Target, the FlgN protein from Paucidesulfovibrio: MKNRIKENLSRQGKAMLLLQMLLEEEFSRLQKRDARGVTPMELSIQELMRQLVAEREDLVRVVTMLTNGNTGRLRDYLPSMPEEEREEVQTQLRALDEQEQRCARQAAQNQQVAMALFEQSSKLLDYMHSKVKPTKVEGYAANGRYASRPGESHLVRGTL

Starting design, a 64-residue minibinder: MRRRRRRRDALESIVSAFRIFKEFEKKTGDDDDDDPIFEEILPNIIAFFFMVLRYDNFFFRFRY

Here is the predicted structure of the unmutated complex.
């Protein structure tokens, strides 16, 4: 059982390192405006995140068994471990927390770039839609007066 | 608190962009527009959609 804790944390550590590498490659592709190449990266990232969730759920089960159902939290179990083992696990947990924070920062940066690309595409889409979409027949306006009103939106035309 | 409102706003913008994109495709009647810039629009929407969903569901929810 105790070896399963260390092995679980080790697998999480390796998965977290791979996740950082995938997030960095995703960032690189985003900055190159290669959104087509981002989709397969994102699918791999999400699969790896699902594997990390499964490892965390396995850890909860292991701790629950070791404490006879009292807790599933590793931090609650740590005080009952011999000092040498406890310090080793605490070191692994600190390393995992630092790596997770790094991944979270990279993921946030990726999201910010993806949002910027989305906003540019949304503006372009609105411009193209206004150029292709025919003006609706104004005779159906219920309020009686109708204007084709291009002037109020001319800023949109100029930004793409 | 503020993050949940911003996520909802982002998802609403994404849904709106999908609807406009779909309407544009139907009106032109041709999905094979050769304009390279047009071909980037859907991938950019999809990439942002995945990231909005991913960020809230994974980080900061799991503690040891």
């Amino acid at each position: 059982m105790k070896n399963r804790i260390k092995e679980n944390l080790s697998r999480q550590g390796k998965a977290m390192l791979l996740l950082q590498m995938l997030l960095e490659e995703e960032f690189s592709r985003l900055q190159k405006r290669d959104a087509r190449g981002v989709t397969p990266m994102e699918l791999s990232i999400q699969e790896l995140m699902r594997q990390l969730v499964a490892e965390r759920e396995d850890l909860v089960r292991v701790v629950t068994m070791l404490t006879n159902g009292n807790t599933g939290r590793l931090r609650d179990y740590l005080p009952s471990m011999p000092e040498e083992e406890r310090e080793e696990v605490q070191t692994q947990l600190r390393a995992l927390d630092e790596q997770e924070q790094r991944c979270a920062r990279q993921a946030a940066q990726n999201q910010q770039v993806a949002m910027a690309l989305f906003e540019q595409s949304s503006k372009l889409l609105d411009y193209m839609h206004s150029k292709v979409k025919p003006t609706k027949v104004e005779g159906y306006a219920a309020n009686g007066r109708y204007a084709s009103r291009p002037g109020e939106s001319h800023l949109v035309r100029g930004t793409l | 608190m503020r993050r949940r409102r911003r996520r909802r706003d982002a998802l609403e913008s994404i849904v709106s962009a999908f609807r406009i994109f779909k309407e544009f495709e139907k009106k032109t009647g041709d999905d094979d527009d050769d304009d390279p810039i047009f071909e980037e629009i859907l991938p950019n929407i999809i990439a942002f959609f995945f990231m909005v969903l991913r960020y809230d569901n994974f980080f900061f929810r799991f503690r040891y």

The site runs along FlgN's helices. The binder's first helix lies against target F118, L125, M128 and H129. Its second helix shares that largely hydrophobic surface and reaches target R36 and Q111. A looped tail then meets the target's acidic E26 and E42 and continues past target M49 and R56. Structures and outcomes alike come from computer prediction, with nothing measured in a laboratory. All substitutions are in the binder, and each mutant is compared with the working design, the best so far.

Q: What do R54→Q and F59→Y do in the tail?

A: The mutant comes out behind in the prediction. R54 forms salt bridges with target E26 and E42, whereas neutral glutamine only rests against target Q46. Tyrosine gives up F59's seat around target L19, M49 and A107. Either loss could be responsible.

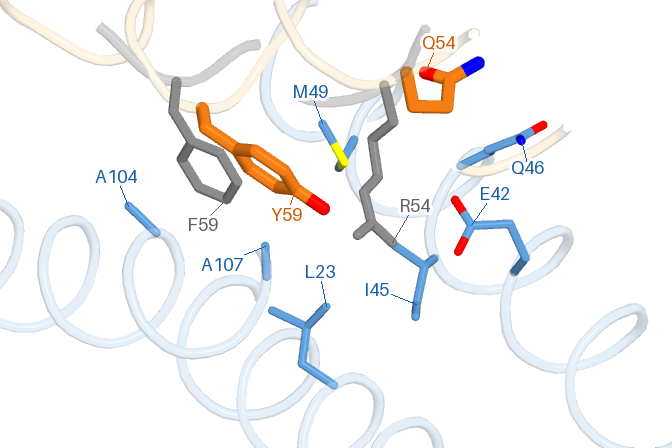
R54→Q and F59→Y near target E42, Q46 and M49, with old side chains gray, new ones orange and target residues blue. Each close-up shows one of several predicted models, with close polar atoms joined by dashes; the discussion ignores those that don't recur across predictions.

Q: How do N44→V and A47→W fare in the second helix?

A: They come out far behind, with no reliable placement of the binder. N44 hydrogen-bonds to target S121, which valine's side chain cannot do. Small A47 grazes target V38, where tryptophan may lack room.

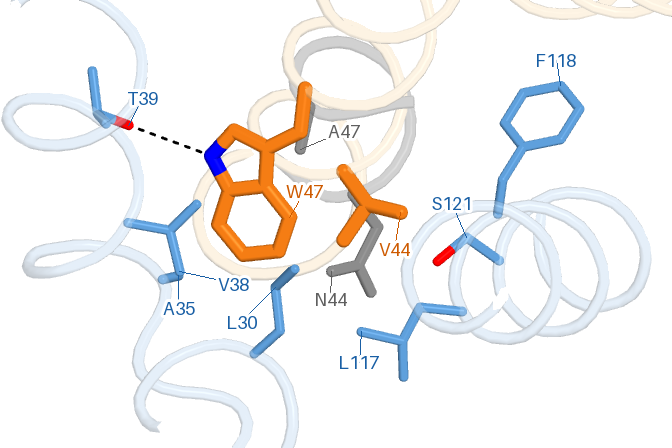
A47→W and N44→V beside target V38, L117 and S121.

Q: What about T28→K in the first helix with Y55→M in the tail?

A: The prediction puts this mutant ahead, and it becomes the working design. T28 brushes target V132, while lysine has no lasting contact. Y55 only skims target Q111, but methionine settles against it. A flexible side chain may fit better here, though neither substitution is tested alone.

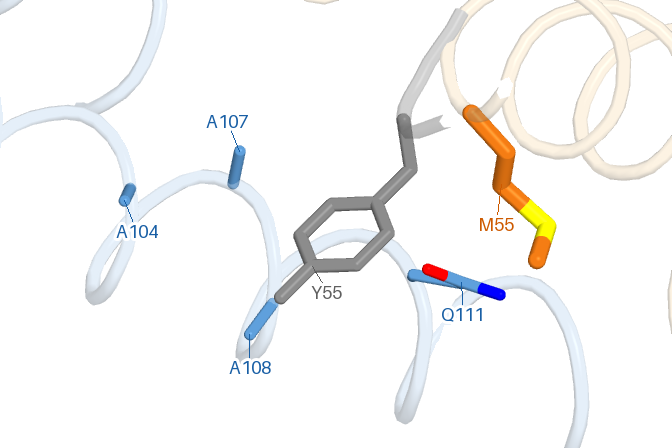
Y55→M near target A104, A107 and Q111.

Q: What follows from F24→N in the first helix and F60→T in the tail?

A: This pair falls far behind. F24 covers target M128, H129 and V132; asparagine hydrogen-bonds to the histidine but leaves both hydrophobic neighbours. Threonine loses F60's contact with target E100, including a backbone hydrogen bond. The new polar bond apparently cannot repay these losses.

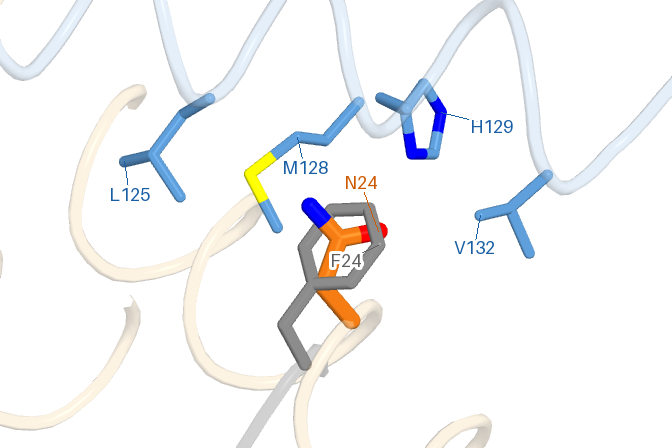
F24→N beside target M128, H129 and V132.

Q: How does the binder take S13→D and I41→M, one in each helix?

A: It comes out far behind, its position on FlgN uncertain. S13 lies against target F118, probably a poor neighbour for a charge. Branched I41 fits among target S121, L124 and L125, a fit that methionine may not reproduce.

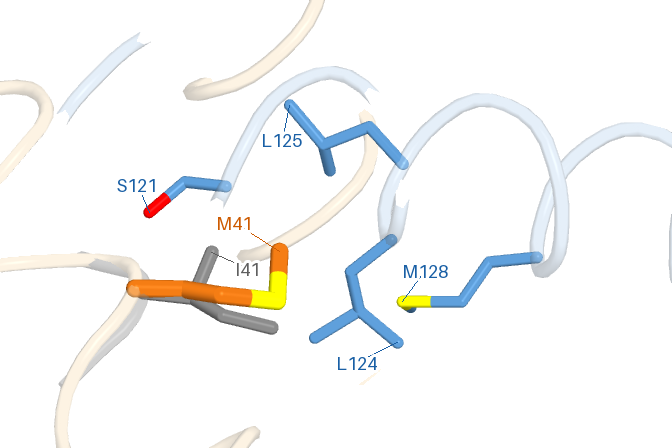
I41→M among target S121, L124 and L125.

Q: What happens with F59→H and F62→Y in the tail?

A: The prediction is about level, and the working design stays. Position 59 trades target M49 for a faint touch on target E100, and position 62 lets go of target R56. Binder N57 picks up target M49, perhaps compensating.

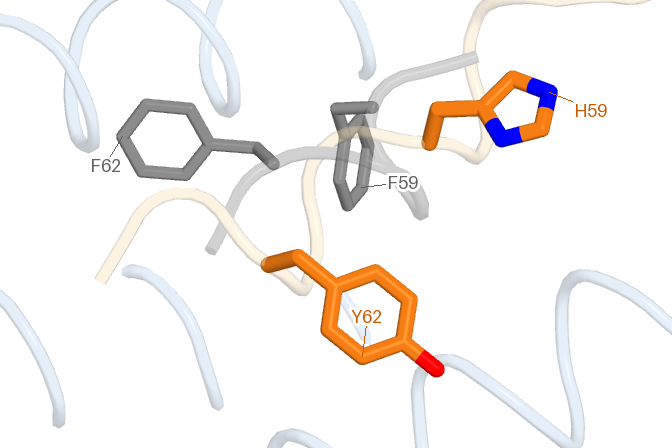
F59→H and F62→Y, with the old binder laid onto the new pose.

Q: And if F59→H accompanies M51→L in the second helix?

A: That mutant comes out behind. Leucine keeps target N110 and Q111 and adds target E42, but loses methionine's reach to target E26, L30 and A114. H59 finds no stable partner. Since F59→H also appears in a level mutant, suspicion falls on the shorter leucine, without proof.

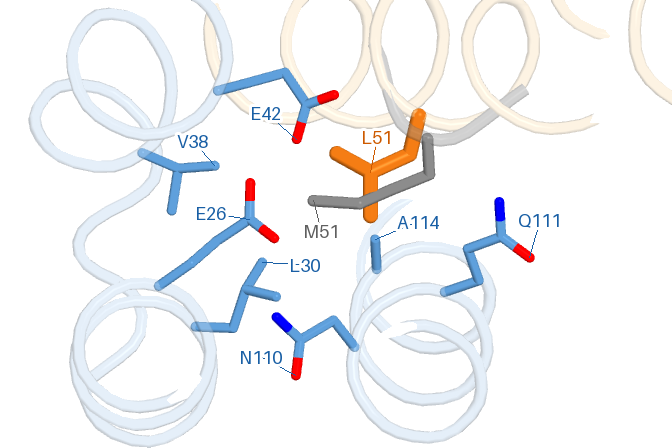
M51→L among target E26, L30, Q111 and A114.

Q: Where do F58→W and Y64→N, both in the tail, leave the design?

A: About even, so neither is kept. Tryptophan loses F58's contacts with target M49 and A104. Asparagine retains Y64's hydrogen bond to target Q12 and contact with target L59, but leaves target R56, L74 and L93. The contacts do not explain why this costs so little.

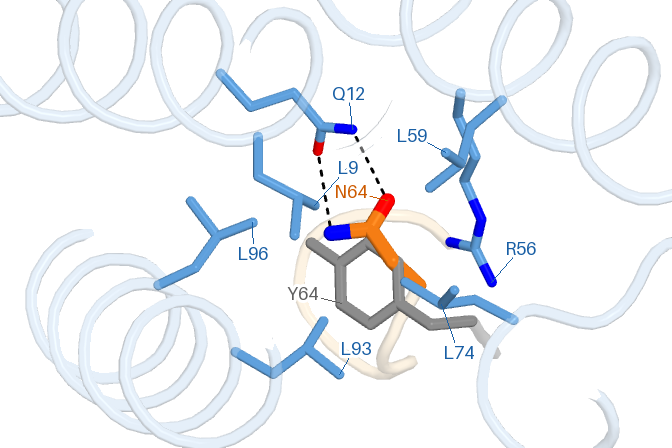
Y64→N near target Q12, L59, L74 and L93.

Q: What is the effect of S13→N in the first helix with R54→I in the tail?

A: The mutant lands far behind in the prediction, without a dependable pose. Isoleucine cannot replace arginine's salt bridges to target E26 and E42, a plausible cause. Asparagine also brings a larger polar group to where serine meets target F118.

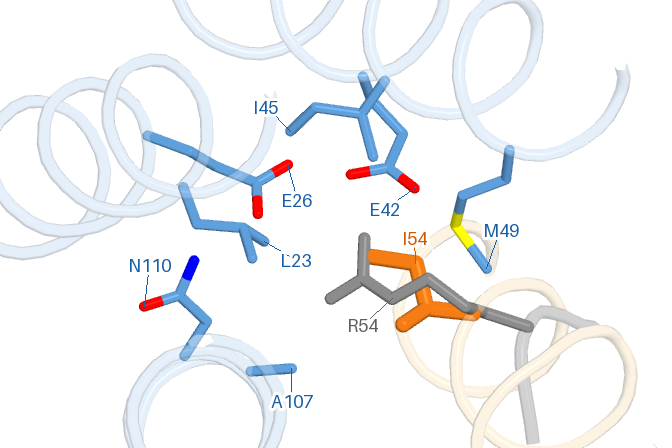
R54→I near target E26, E42 and M49.

Q: How do I14→L and P43→Y, one in each helix, compare?

A: They come out roughly level and are not carried forward. Leucine still meets target F118, and tyrosine, like proline, lies against target A35 and R36. Elsewhere, a salt bridge from binder E39 to target R36 may offset some lost packing.

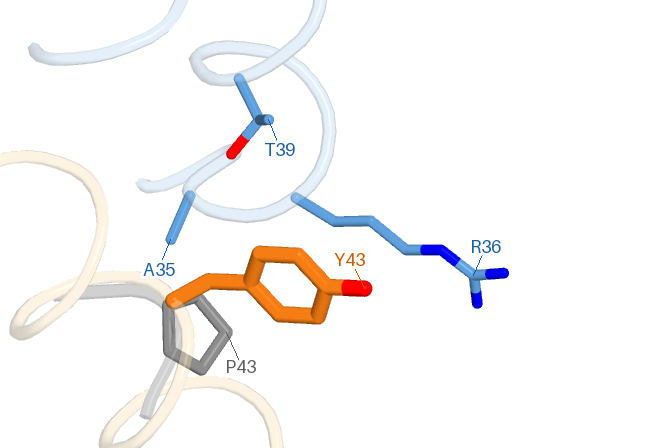
P43→Y beside target A35, R36 and T39.

Q: What comes of N44→F in the second helix and F58→L in the tail?

A: They finish far behind, and the binder cannot be placed with confidence. Phenylalanine, like valine earlier, lacks N44's means of hydrogen-bonding to target S121. Leucine also removes the ring touching target M49 and A104, so position 44 is a suspect rather than an established cause.

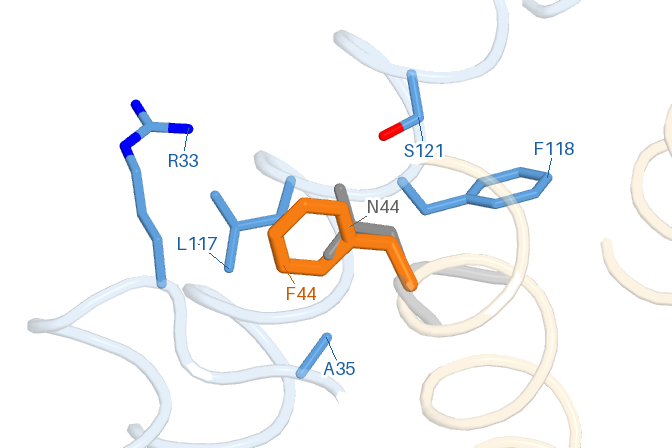
N44→F near target L117, F118 and S121.

Q: What does leucine do in both the first helix and the tail, as F24→L and R54→L?

A: The prediction places this mutant far behind. L24 keeps only target M128 of the ring's partners. L54 still touches target M49 but forfeits the salt bridges to target E26 and E42, suggesting that hydrophobic contact cannot stand in for charge here.

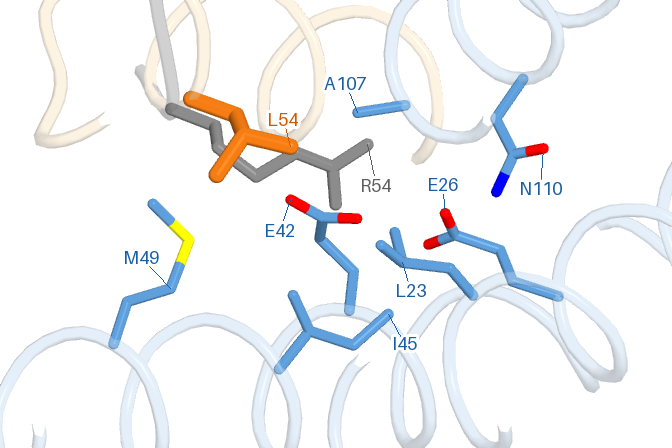
R54→L near target E26, E42 and M49.

Q: How do I37→L and F50→Y fare within the second helix?

A: They come out behind. Position 37 shifts from target L124 to M128. Tyrosine keeps target T39 and L43, loses target E42 and gains a backbone hydrogen bond to target Q46. With other contacts gained as well, these exchanges offer no clear explanation.

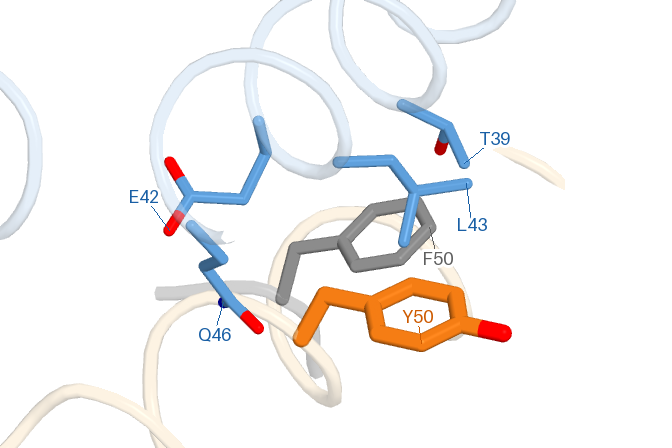
F50→Y beside target T39, E42, L43 and Q46.

Q: What if F50→Y is paired with I14→D in the first helix?

A: The result is far behind, with no trustworthy pose. I14 lies against target F118, and burying aspartate there would strip water from a charge. The larger setback than in the previous mutant points toward I14→D, although the two also differ at position 37.

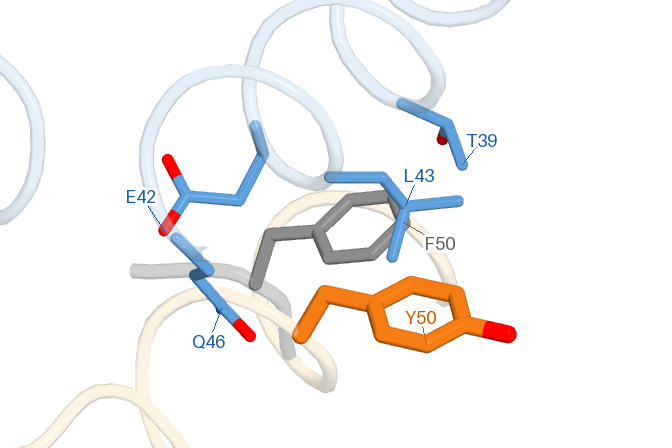
F50→Y with target T39, E42, L43 and Q46.

Q: What about S13→M and M51→V, one in each helix?

A: This mutant also comes out far behind, and its placement is unresolved. Short, branched valine probably cannot span target E26, L30, Q111 and A114 as M51 does, and it suits helices less well. Methionine at position 13 may meanwhile crowd target F118.

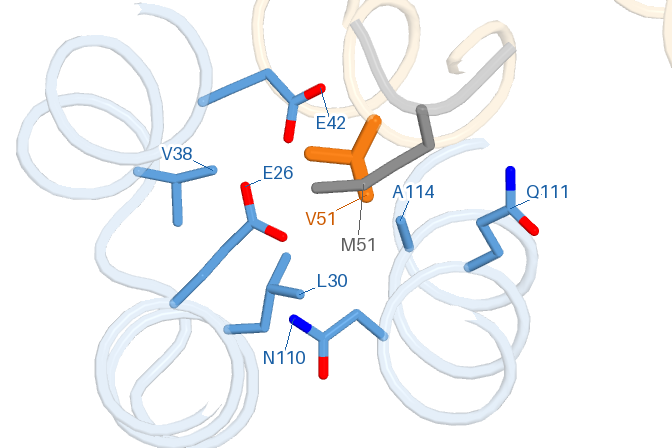
M51→V among target E26, L30, Q111 and A114.

Q: How does F24→L fare alongside L53→T in the second helix?

A: The pair comes out ahead in the prediction, and both join the working design. This time leucine keeps all of F24's partners, target M128, H129 and V132. L53 has no regular contact, while threonine lightly touches target Q46. In the tail, M55 moves from target Q111 to V53, and F58 gains target L52 and R56. The credit cannot be divided, but the result suggests that R54→L drives the earlier setback involving F24→L.

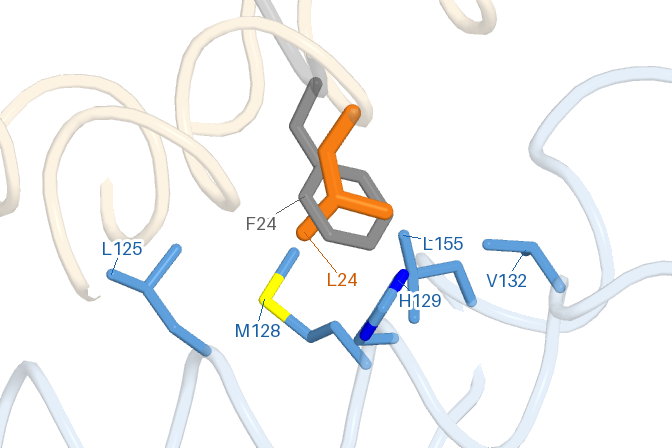
F24→L beside target M128, H129 and V132.

Q: What do F48→L in the second helix and F58→W in the tail change?

A: They put the design far behind. Leucine keeps target A114 and F118 but loses target M115. Tryptophan holds target M49 and L52 but loses target V53 and R56, and the tail's other contacts rearrange. F58→W appears earlier in a level mutant, hinting at F48→L, but F58 now has different partners, so either could matter.

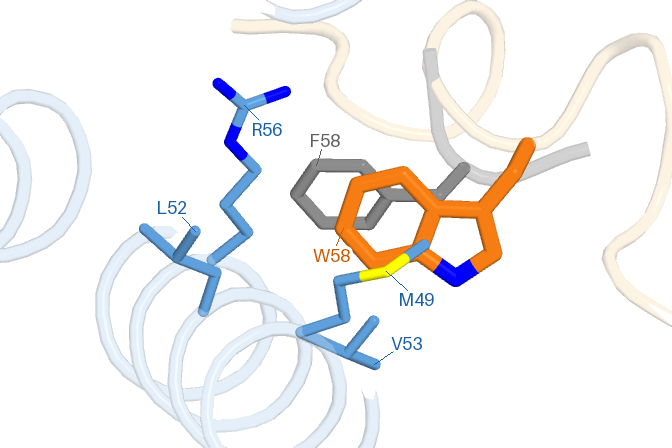
F58→W near target M49, L52, V53 and R56.

Q: What results from D34→Y in the loop between the helices and P43→D in the second helix?

A: The mutant comes out far behind in the prediction. Neither residue at position 34 holds a target contact. D43 keeps proline's neighbours and adds a salt bridge to target R36, yet binder I14 and A17 lose target F118, and binder F21 loses target L125. Disturbed packing along the first helix may outweigh the new charge pair.

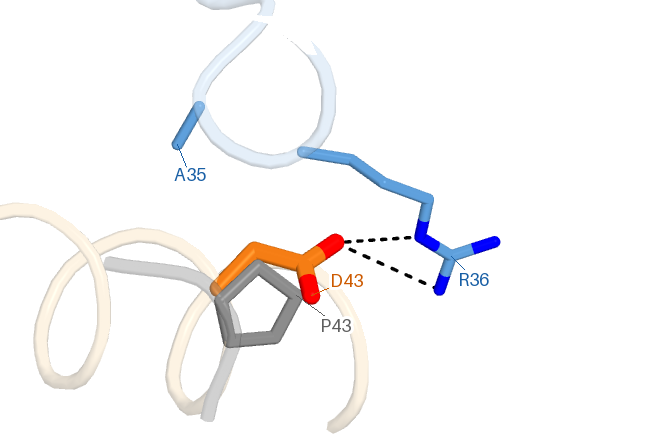
P43→D beside target A35 and R36.

The best design overall carries T28→K, Y55→M, F24→L and L53→T. It comes out far ahead of the start, with a confidently predicted interface.

Final design: MRRRRRRRDALESIVSAFRIFKELEKKKGDDDDDDPIFEEILPNIIAFFFMVTRMDNFFFRFRY

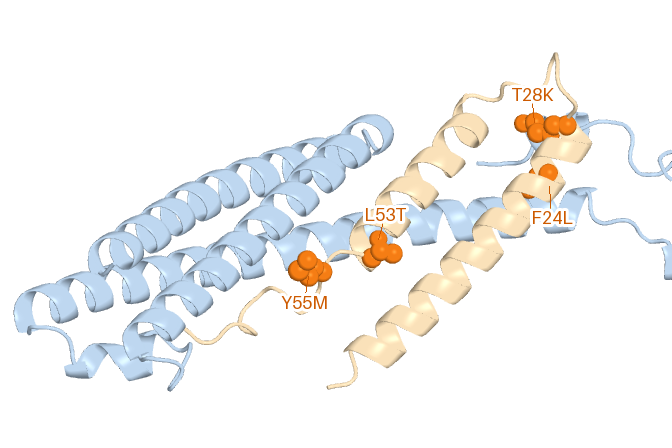
The final complex, with the target pale blue, the binder pale orange and side chains that differ from the start as orange spheres.

The predictions favor a hydrophobic face against FlgN's stretch from F118 to V132, supplied by binder I14, A17, F21, I41 and F48, with leucine sufficient at position 24. They also favor specific polar partners: arginine at binder position 54 for target E26 and E42, and asparagine at 44 for target S121. Because substitutions come in pairs, these individual preferences remain inferences.

Shape appears to matter too. The favored binder has small residues at 13 and 47, phenylalanine at 50, and long, flexible methionines at 51 and 55. Its tail aromatics make broad contact, though some can change without a predicted cost. For predicted binding, avoid acidic residues against target F118, neutral replacements for binder R54, hydrophobic ones for N44 and shorter ones for M51, and avoid gaining a hydrogen bond or salt bridge at the expense of hydrophobic packing.